Changes to an antibody Fv against a Moraxella WG repeat-containing protein

The target was a WG repeat-containing protein from Moraxella: MNHLPQGLRKLLLIALISAACFAQPTWANIWECHKPQVAGYTRVSCLSEGLAWVQKDGKWGYINKTGKVVIPLQYDDAYSFYEGLAVVKKDGKYGFINKTGKIIVPLQYDDVGAFYEGLAWVYKDGEEFYINKQGQRVD

The starting antibody Fv was: VH: QVQLQQSGAELARPGASVKLSCKASGYVFVLYNLSWVKQRTGQGLEWIGENILLKEDTYHNEKFRGKATLTADKSSSTAYVQLSSLTSEDSAVYFCARGGDLIALAYWGQGTLVTVSA VL: DVLMTQTPLSLPVSLGDQASISCRSSQSLVKSSGLTALEWYLQKPGQSPKLLIYKASDRASGVPDRFSGSGSGTDFTLKISRVEAEDLGVYYCFQNRYYPYTFGGGTKLEIK

The predicted pose of the binder on its target:
């Protein structure tokens, strides 16, 4: 997952411009990096929504602010939590997990965008569409 | 509207360093990758690398390893490229460009001219 | 690195002509998903590049339908059915399948 689709942005911009395009300044300026102080990982991210991804030996998992493992090293790639979900990859497929490590959207997609205001762009078998946080197609 | 506002022109001596900025607005900064592209006068485009902000990661084109260092400050929605050990070959316009899904360089900044003169 | 080869280097035209620009990649740009990771950009003098085509054939928002992209695998074409003065500039193909992402060398569309 490296990009959000231009179509998702057009769809969200139409809705946001008509309703609240100037009402959300806090999301633009609140990101401050706090890294948990831990040893034994090759890489550690900033905390995002209370969790930081960690990487060791080509696998990703997540720890909390005190360094406790919440989601064990098991994924081939992992992204920071945003809107309560995180993008993870395993065996070439993307899906979404919650903060306890439960799979909310099965790892079946060839590419995904992050959730924003309850919607995520996904790409599967040559088709792009949007899903909600229950993994249901909504386009 | 998505806007990428780049810092002003730089005049530098060989051996110096400069740090160029790209201030983003009109979207959620961390959700999109942001690339840097080099163009020497009268020449083509070269992709330097990208910040993968939602992952807190970067990819640097190997050609620019040691030359260009990509960073970002999420609190100010600003991406940076630092150019080290400047030579005349670093004289160019440097663009930042924001990605979209399936699109690598969907929105472009206005470019920053860097001139390295002896 | 994926080498992107554009031809011709310069393409002189009269207004109203059809123009055709070729781009060849040294490796297939078709992902396992079936997506073709090939984009076309136009850079007018003194301006930043602008996206014209993505996924080899999809026009970006606001791009006139006189622009069309085609091709798959390693051979790609950008066509302009009737060149207008606003179409003059340098055209670049670009691949985003493999790091590092790479541009073609450019094709200058100019008045003969």
């Amino acid at each position: 997952m490296n990009h959000l689709p231009q179509g998702l942005r057009k769809l969200l911009l139409i809705a946001l411009i008509s309703a609240a395009c100037f009402a959300q300044p806090t999301w633009a300026n609140i990101w401050e990096c706090h890294k948990p102080q831990v040893a034994g990982y090759t890489r550690v991210s900033c905390l995002s929504e209370g969790l930081a991804w960690v990487q060791k030996d080509g696998k990703w998992g997540y720890i909390n602010k005190t360094g406790k493992v919440v989601i064990p090293l098991q994924y081939d790639d992992a992204y920071s939590f945003y809107e309560g979900l995180a993008v993870v990859k395993k065996d070439g497929k993307y899906g979404f997990i919650n903060k306890t490590g439960k799979i909310i959207v099965p790892l079946q997609y060839d590419d995904v965008g992050a959730f924003y205001e309850g919607l995520a762009w996904v790409y599967k078998d040559g088709e792009e569409f949007y899903i909600n946080k229950q993994g249901q197609r909504v386009d | 509207q998505v806007q990428l506002q780049q810092s002003g022109a730089e005049l530098a001596r060989p051996g110096a360093s400069v740090k160029l900025s790209c201030k983003a607005s009109g979207y959620v900064f961390v959700l999109y990758n942001l690339s840097w592209v080099k163009q020497r006068t009268g020449q083509g485009l070269e992709w330097i690398g990208e910040n993968i902000l939602l992952k807190e990661d970067t990819y640097h084109n190997e050609k620019f390893r040691g030359k260009a260092t990509l960073t970002a400050d999420k609190s100010s929605s600003t991406a940076y490229v630092q150019l080290s050990s400047l030579t005349s070959e670093d004289s160019a316009v440097y663009f930042c460009a924001r990605g979209g899904d399936l699109i690598a360089l969907a929105y472009w900044g206005q470019g920053t001219l860097v001139t390295v003169s002896a | 690195d994926v080498l992107m080869t554009q031809t011709p280097l310069s393409l002189p035209v009269s207004l109203g002509d059809q123009a055709s620009i070729s781009c060849r990649s040294s490796q297939s740009l078709v992902k396992s998903s079936g997506l073709t990771a090939l984009e076309w950009y136009l850079q007018k003098p003194g301006q930043s590049p602008k996206l014209l085509i993505y996924k080899a054939s999809d026009r970006a928002s606001g791009v006139p339908d006189r622009f069309s992209g085609s091709g798959s695998g390693t051979d790609f074409t950008l066509k302009i059915s009737r060149v207008e003065a606003e179409d003059l500039g340098v055209y670049y193909c670009f691949q985003n399948r493999y790091y590092p992402y790479t541009f073609g060398g450019g094709t200058k569309l100019e008045i003969k």

The site was rich in aromatics, including target W53, Y79, Y82, Y116, W121 and Y123, with charges at R43, D77, D110 and E128. Numbering is sequential along each chain. All structures and binding effects were model predictions, and experiments might show otherwise.

In round 1, heavy-chain V28L and G99S were predicted to make the complex much less stable. Heavy-chain L28 rested on target Y116 as the valine had, and S99 found no lasting partner. The antibody shifted, possibly to accommodate the added bulk, and lost packing against target M1 and L4.

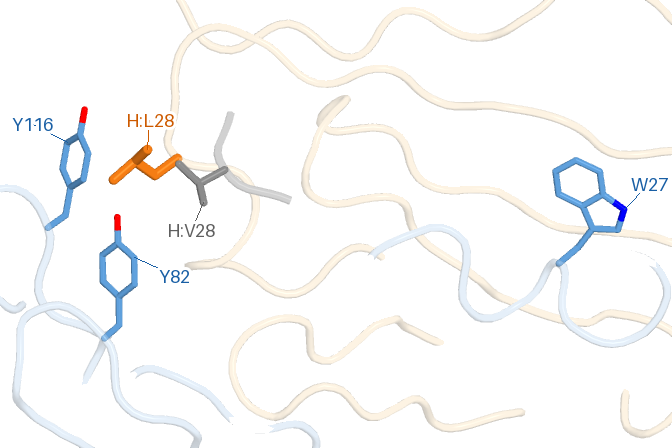
Heavy-chain V28L is shown with target Y82 and Y116, with the old side chain gray, the new one orange and the target blue. Here and below, any dashes link polar atoms that lie close in one sampled model; the text counts only contacts that most of the models share.

Round 2, heavy-chain V28L, L31G and Y107S, gave looser predicted binding than the parent sequence. Heavy-chain L31 had lain against target L4, Y82 and Y116, and glycine kept none of this hydrophobic packing, a plausible cause. Heavy-chain position 107 made no stable contact either way.

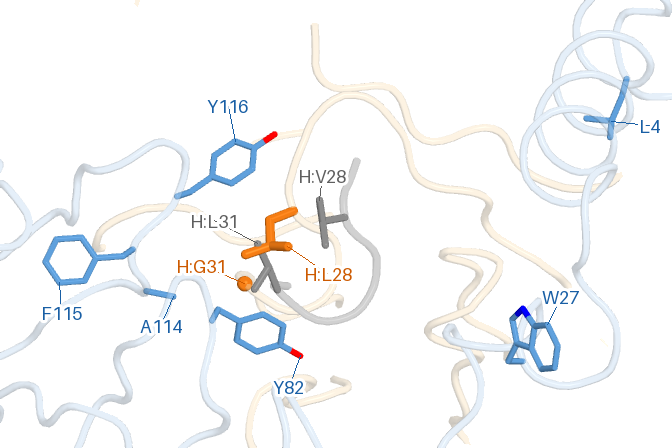
Heavy-chain V28L and L31G are shown with target L4, Y82 and Y116.

With heavy-chain I52N and D101L and light-chain Y101L in round 3, predicted affinity fell sharply. Heavy-chain D101 had touched target H3, P5 and W121 and shared a backbone hydrogen bond with L4, while the other two positions only grazed the target. The variant could not be placed reliably, leaving the cause unresolved.

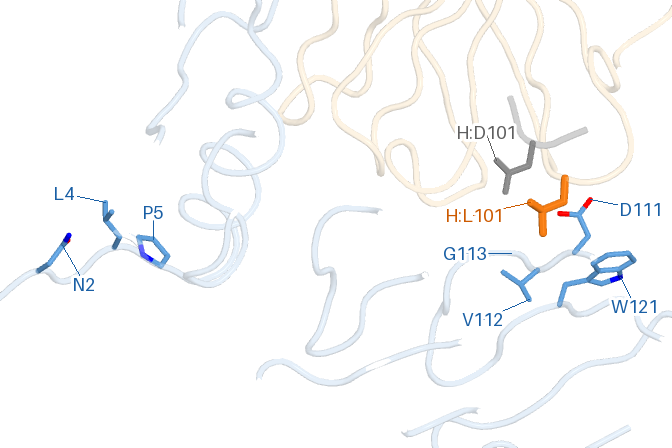
Heavy-chain D101L is shown with target L4, P5 and W121.

In round 4, heavy-chain D57S and G99S were a large step backward in predicted binding. Serine could not replace the salt bridge from heavy-chain D57 to target R43. However, the modelled structure was uncertain, and G99S had also accompanied the loss in round 1.

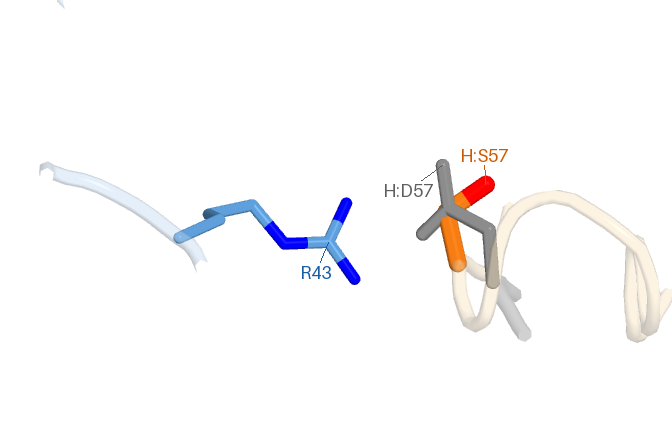
Heavy-chain D57S is shown with target R43.

Heavy-chain N33L, L102S and I103Q, in round 5, were expected to destabilize the complex greatly. The original residues had contacted target N2, W121 and H3, respectively. A small polar serine would probably cover the tryptophan poorly, but no dependable structure emerged to support this.

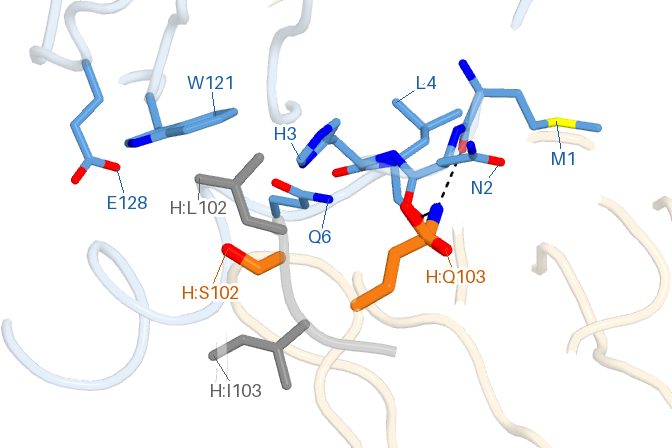
Heavy-chain L102S and I103Q are shown with target H3 and W121.

Round 6 paired heavy-chain Y32F with light-chain S33N, and modelled binding loosened. Heavy-chain F32 kept target L4 and added R9, while light-chain N33 stayed against target D110. These contacts did not explain the decline.

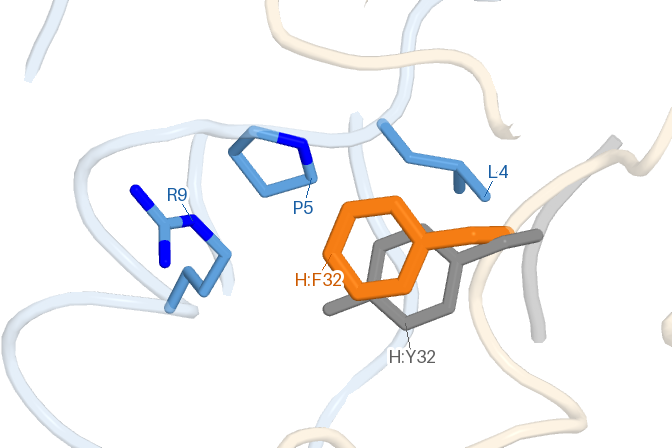
Heavy-chain Y32F is shown with target L4 and R9.

With heavy-chain N33Y and R98Y and light-chain S33A in round 7, computed affinity dropped steeply. Heavy-chain N33 had touched target N2, and light-chain S33 target D110. Heavy-chain R98 had no steady target partner but may have supported its loop. The new contacts could not be established.

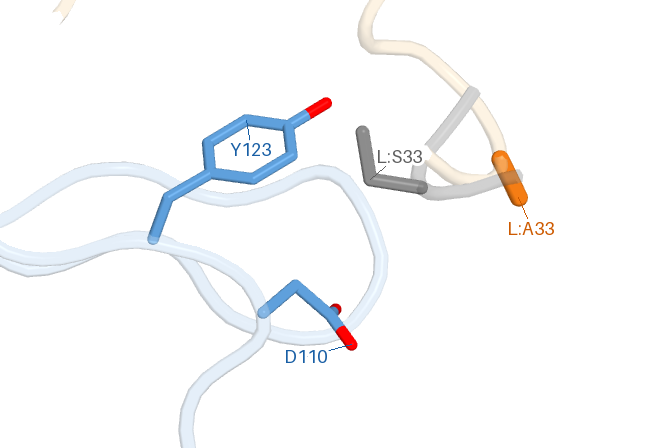
Light-chain S33A is shown with target D110 and Y123.

In round 8, heavy-chain L54E and A104I with light-chain S33Y improved predicted binding and became the parent sequence. In CDR-H2, heavy-chain L54 had packed against target M1, Y79, Y82 and A114. Glutamate kept Y79 and hydrogen-bonded to target W53, S80 and Y82, whose donor groups suit a carboxylate. In CDR-L1, light-chain Y33 kept target D110 and reached Y123. Heavy-chain I104 made no steady contact, and the repositioned E56 gained a salt bridge to target K35. No single change could be credited.

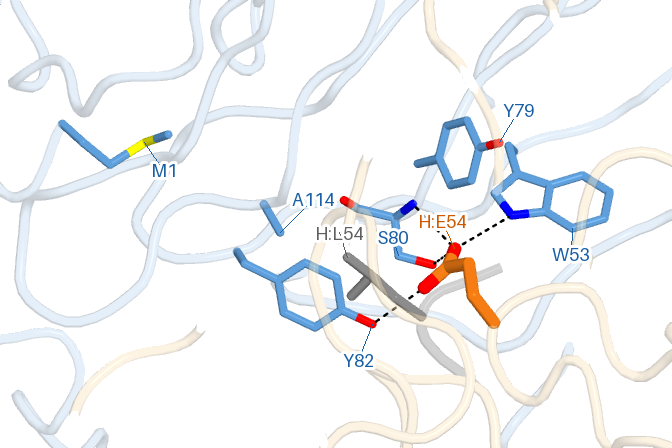
Heavy-chain L54E is shown with target W53, Y79, S80 and Y82.

Once the antibody acquired heavy-chain L31V and E56D and light-chain S61Y in round 9, the modelled complex was less stable. The heavy-chain positions kept target Y82 and K35, respectively, and light-chain Y61 gained a hydrogen bond to target K10. The antibody moved, but the contacts offered no clear explanation.

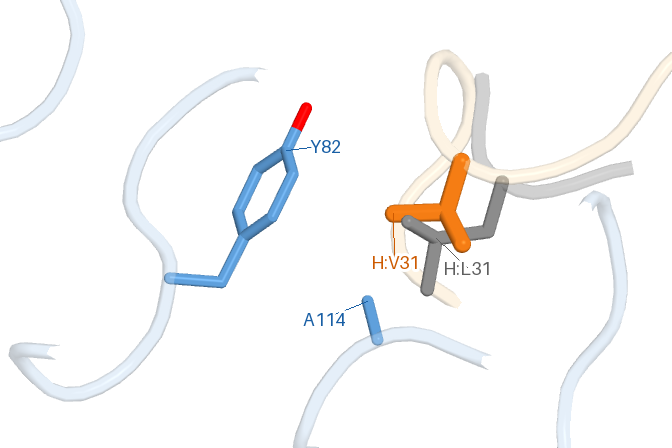
Heavy-chain L31V is shown with target Y82 and A114.

Round 10, heavy-chain E54H with light-chain D58K, gave far looser predicted binding. Heavy-chain H54 retained only packing against target Y79. Light-chain K58 turned a like-charge pairing with target E128 into a salt bridge, which apparently did not offset the glutamate's lost hydrogen bonds.

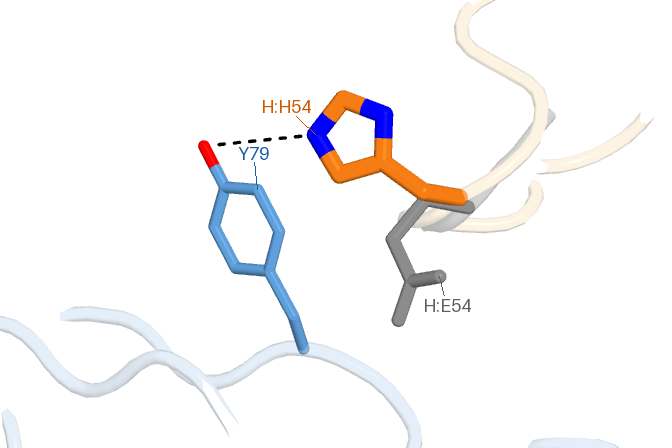
Heavy-chain E54H is shown with target Y79, the old binder overlaid on the new pose.

With heavy-chain V28P and L102I and light-chain Y33S in round 11, expected affinity fell substantially. Heavy-chain P28 still met target Y116, but heavy-chain I102 and light-chain S33 both let go of target Y123. Heavy-chain E54 also lost hydrogen bonds to target W53 and S80. Either loss could have contributed.

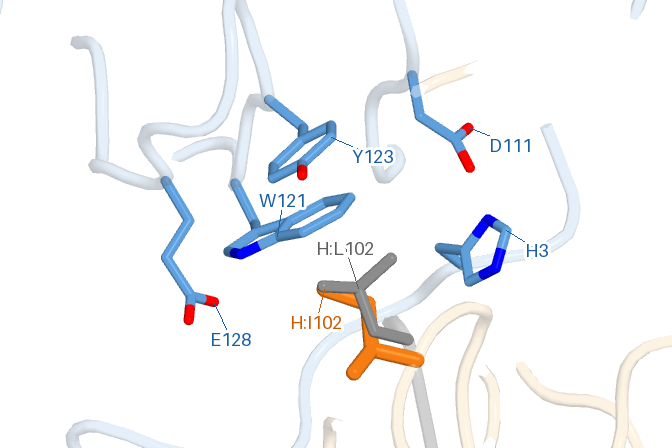
Heavy-chain L102I is shown with target W121 and Y123.

In round 12, heavy-chain D57Y with light-chain L35N and Y54N was a major setback for predicted binding. Light-chain Y54, in the framework, had packed against and hydrogen-bonded to target E128, and asparagine did neither. Light-chain N35 still met target Y123, though an amide probably suited that ring less than leucine. Heavy-chain position 57 only brushed target R43 before and after.

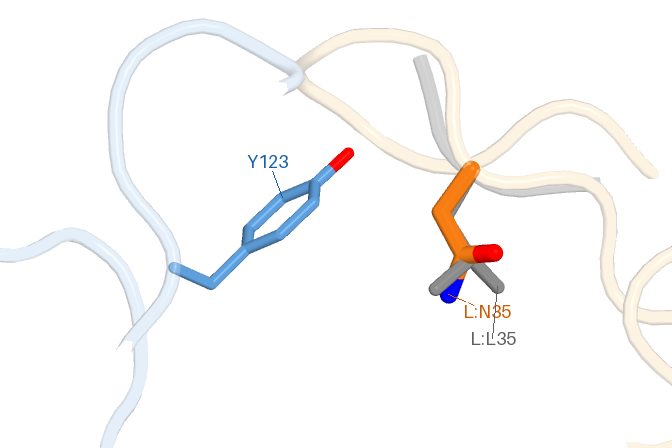
Light-chain L35N is shown with target Y123, the old binder overlaid on the new pose.

Heavy-chain G26S and V30Y, in round 13, were predicted to make the complex less stable. Heavy-chain S26 had no steady partner, while Y30 kept target Y82 and reached W31. The accompanying shift broke hydrogen bonds from heavy-chain E54 to target W53 and S80, perhaps outweighing the added packing.

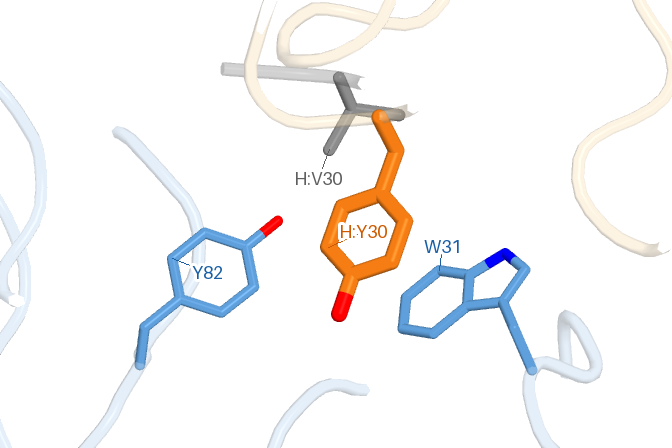
Heavy-chain V30Y is shown with target W31 and Y82.

Round 14, heavy-chain E54L and D101H, gave tighter predicted binding, and both changes were carried forward. The restored leucine gave up the carboxylate's hydrogen bonds but lay against target Y79 and held S80 through its backbone. Heavy-chain K55 regained a backbone hydrogen bond to target W53, and heavy-chain E56 traded target K35 for C46. In CDR-H3, heavy-chain H101 touched target W121 as aspartate had. Removing a negative charge near target D111 may have helped, although neither change was tested alone.

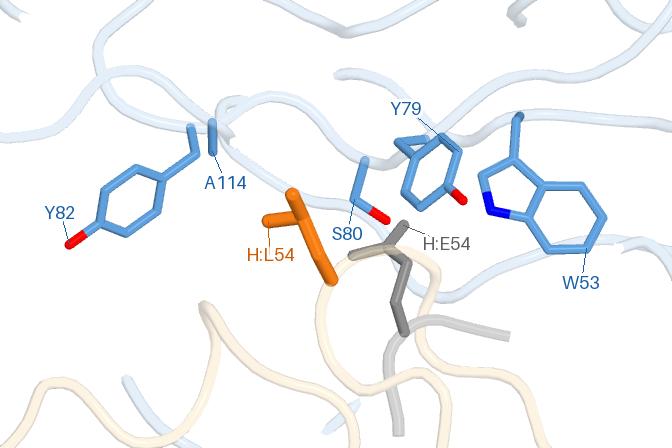
Heavy-chain E54L is shown with target W53, Y79, S80 and Y82.

With heavy-chain L31I and D57F and light-chain Y33K in round 15, computed affinity fell far below that of the new parent sequence. Heavy-chain I31 added target A114, but F57 lost the salt bridge to target R43. Light-chain K33 left target D110 and only skimmed Y123, while heavy-chain L102 lost target Y123 and E128. These losses probably dominated.

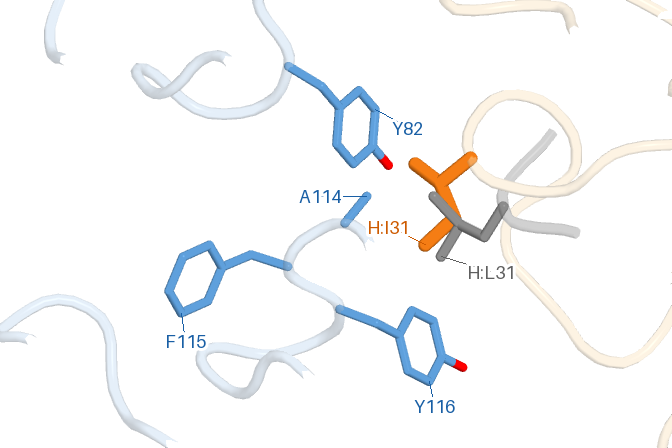
Heavy-chain L31I is shown with target Y82, A114 and Y116.

In round 16, heavy-chain H101G and light-chain Y33S were a step backward in modelled binding. Glycine scarcely reached target W121, and serine kept target D110 but lost Y123. Reduced cover of these aromatic rings was a likely reason.

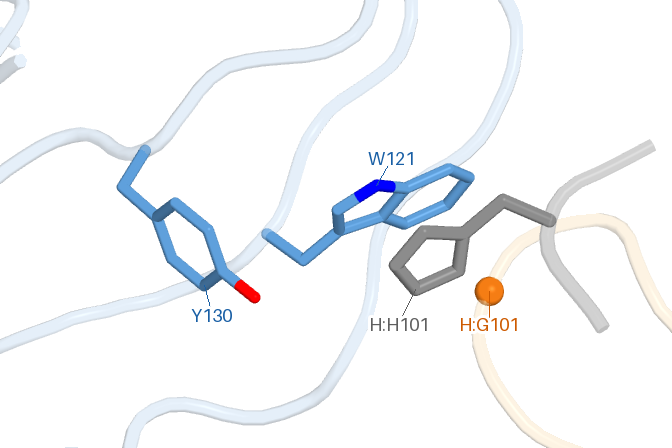
Heavy-chain H101G is shown with target W121 and Y130.

Given heavy-chain Y32L and E56W in round 17, the complex was predicted to be about as stable as before, and the parent sequence was retained. Heavy-chain position 32 had no steady contact either way. The tryptophan extended packing from target C46 to W31, E32 and C33, and a backbone hydrogen bond to target S80 passed from heavy-chain L54 to K55. The broader contact brought no evident gain.

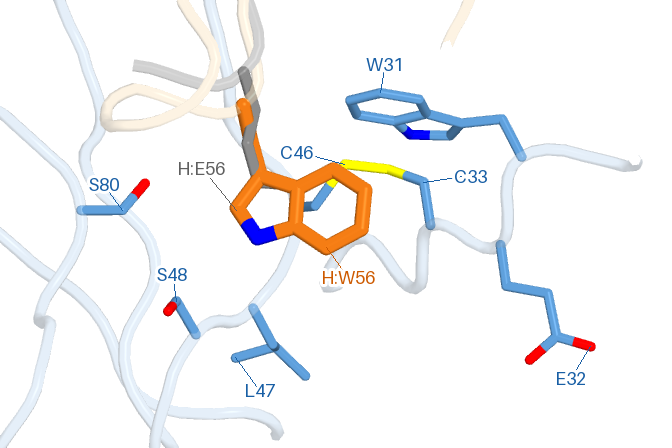
Heavy-chain E56W is shown with target W31, E32, C33 and C46.

The best design came from round 14, carried heavy-chain D101H and A104I and light-chain S33Y, and was predicted to bind far better than the start: VH: QVQLQQSGAELARPGASVKLSCKASGYVFVLYNLSWVKQRTGQGLEWIGENILLKEDTYHNEKFRGKATLTADKSSSTAYVQLSSLTSEDSAVYFCARGGHLIILAYWGQGTLVTVSA VL: DVLMTQTPLSLPVSLGDQASISCRSSQSLVKSYGLTALEWYLQKPGQSPKLLIYKASDRASGVPDRFSGSGSGTDFTLKISRVEAEDLGVYYCFQNRYYPYTFGGGTKLEIK

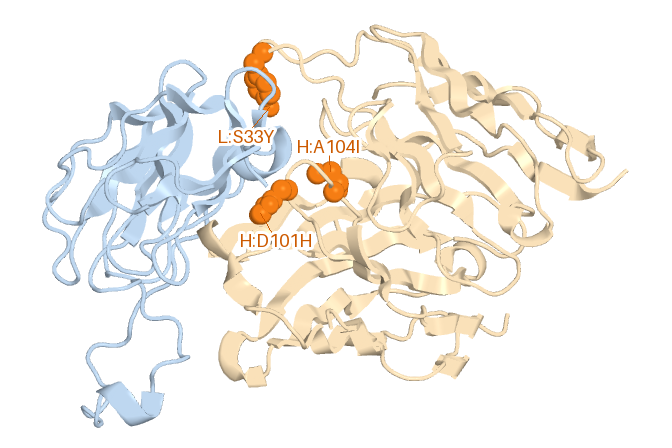
The final complex is shown with the target pale blue, the binder pale orange and side chains differing from the start as orange spheres.

Overall, the predictions favored hydrophobic cover for the target's aromatic rings: heavy-chain V28, V30 and L31 across target Y82 and Y116, heavy-chain H101 and L102 on target W121, and heavy-chain L102 with light-chain Y33 and L35 around target Y123. In CDR-H2, they favored heavy-chain L54 against target Y79 with its backbone bonded to S80, although glutamate also served there in an improved design. Heavy-chain K55 and D57 supplied charges opposite to target D77 and R43.

The predictions disfavored variants that shortened heavy-chain L31, removed the charge of heavy-chain D57, placed histidine at heavy-chain position 54 or serine at 99, or uncovered target Y123. Larger aromatics reaching toward target W31 showed no predicted benefit. Because changes always came in combination, these preferences remained inferences.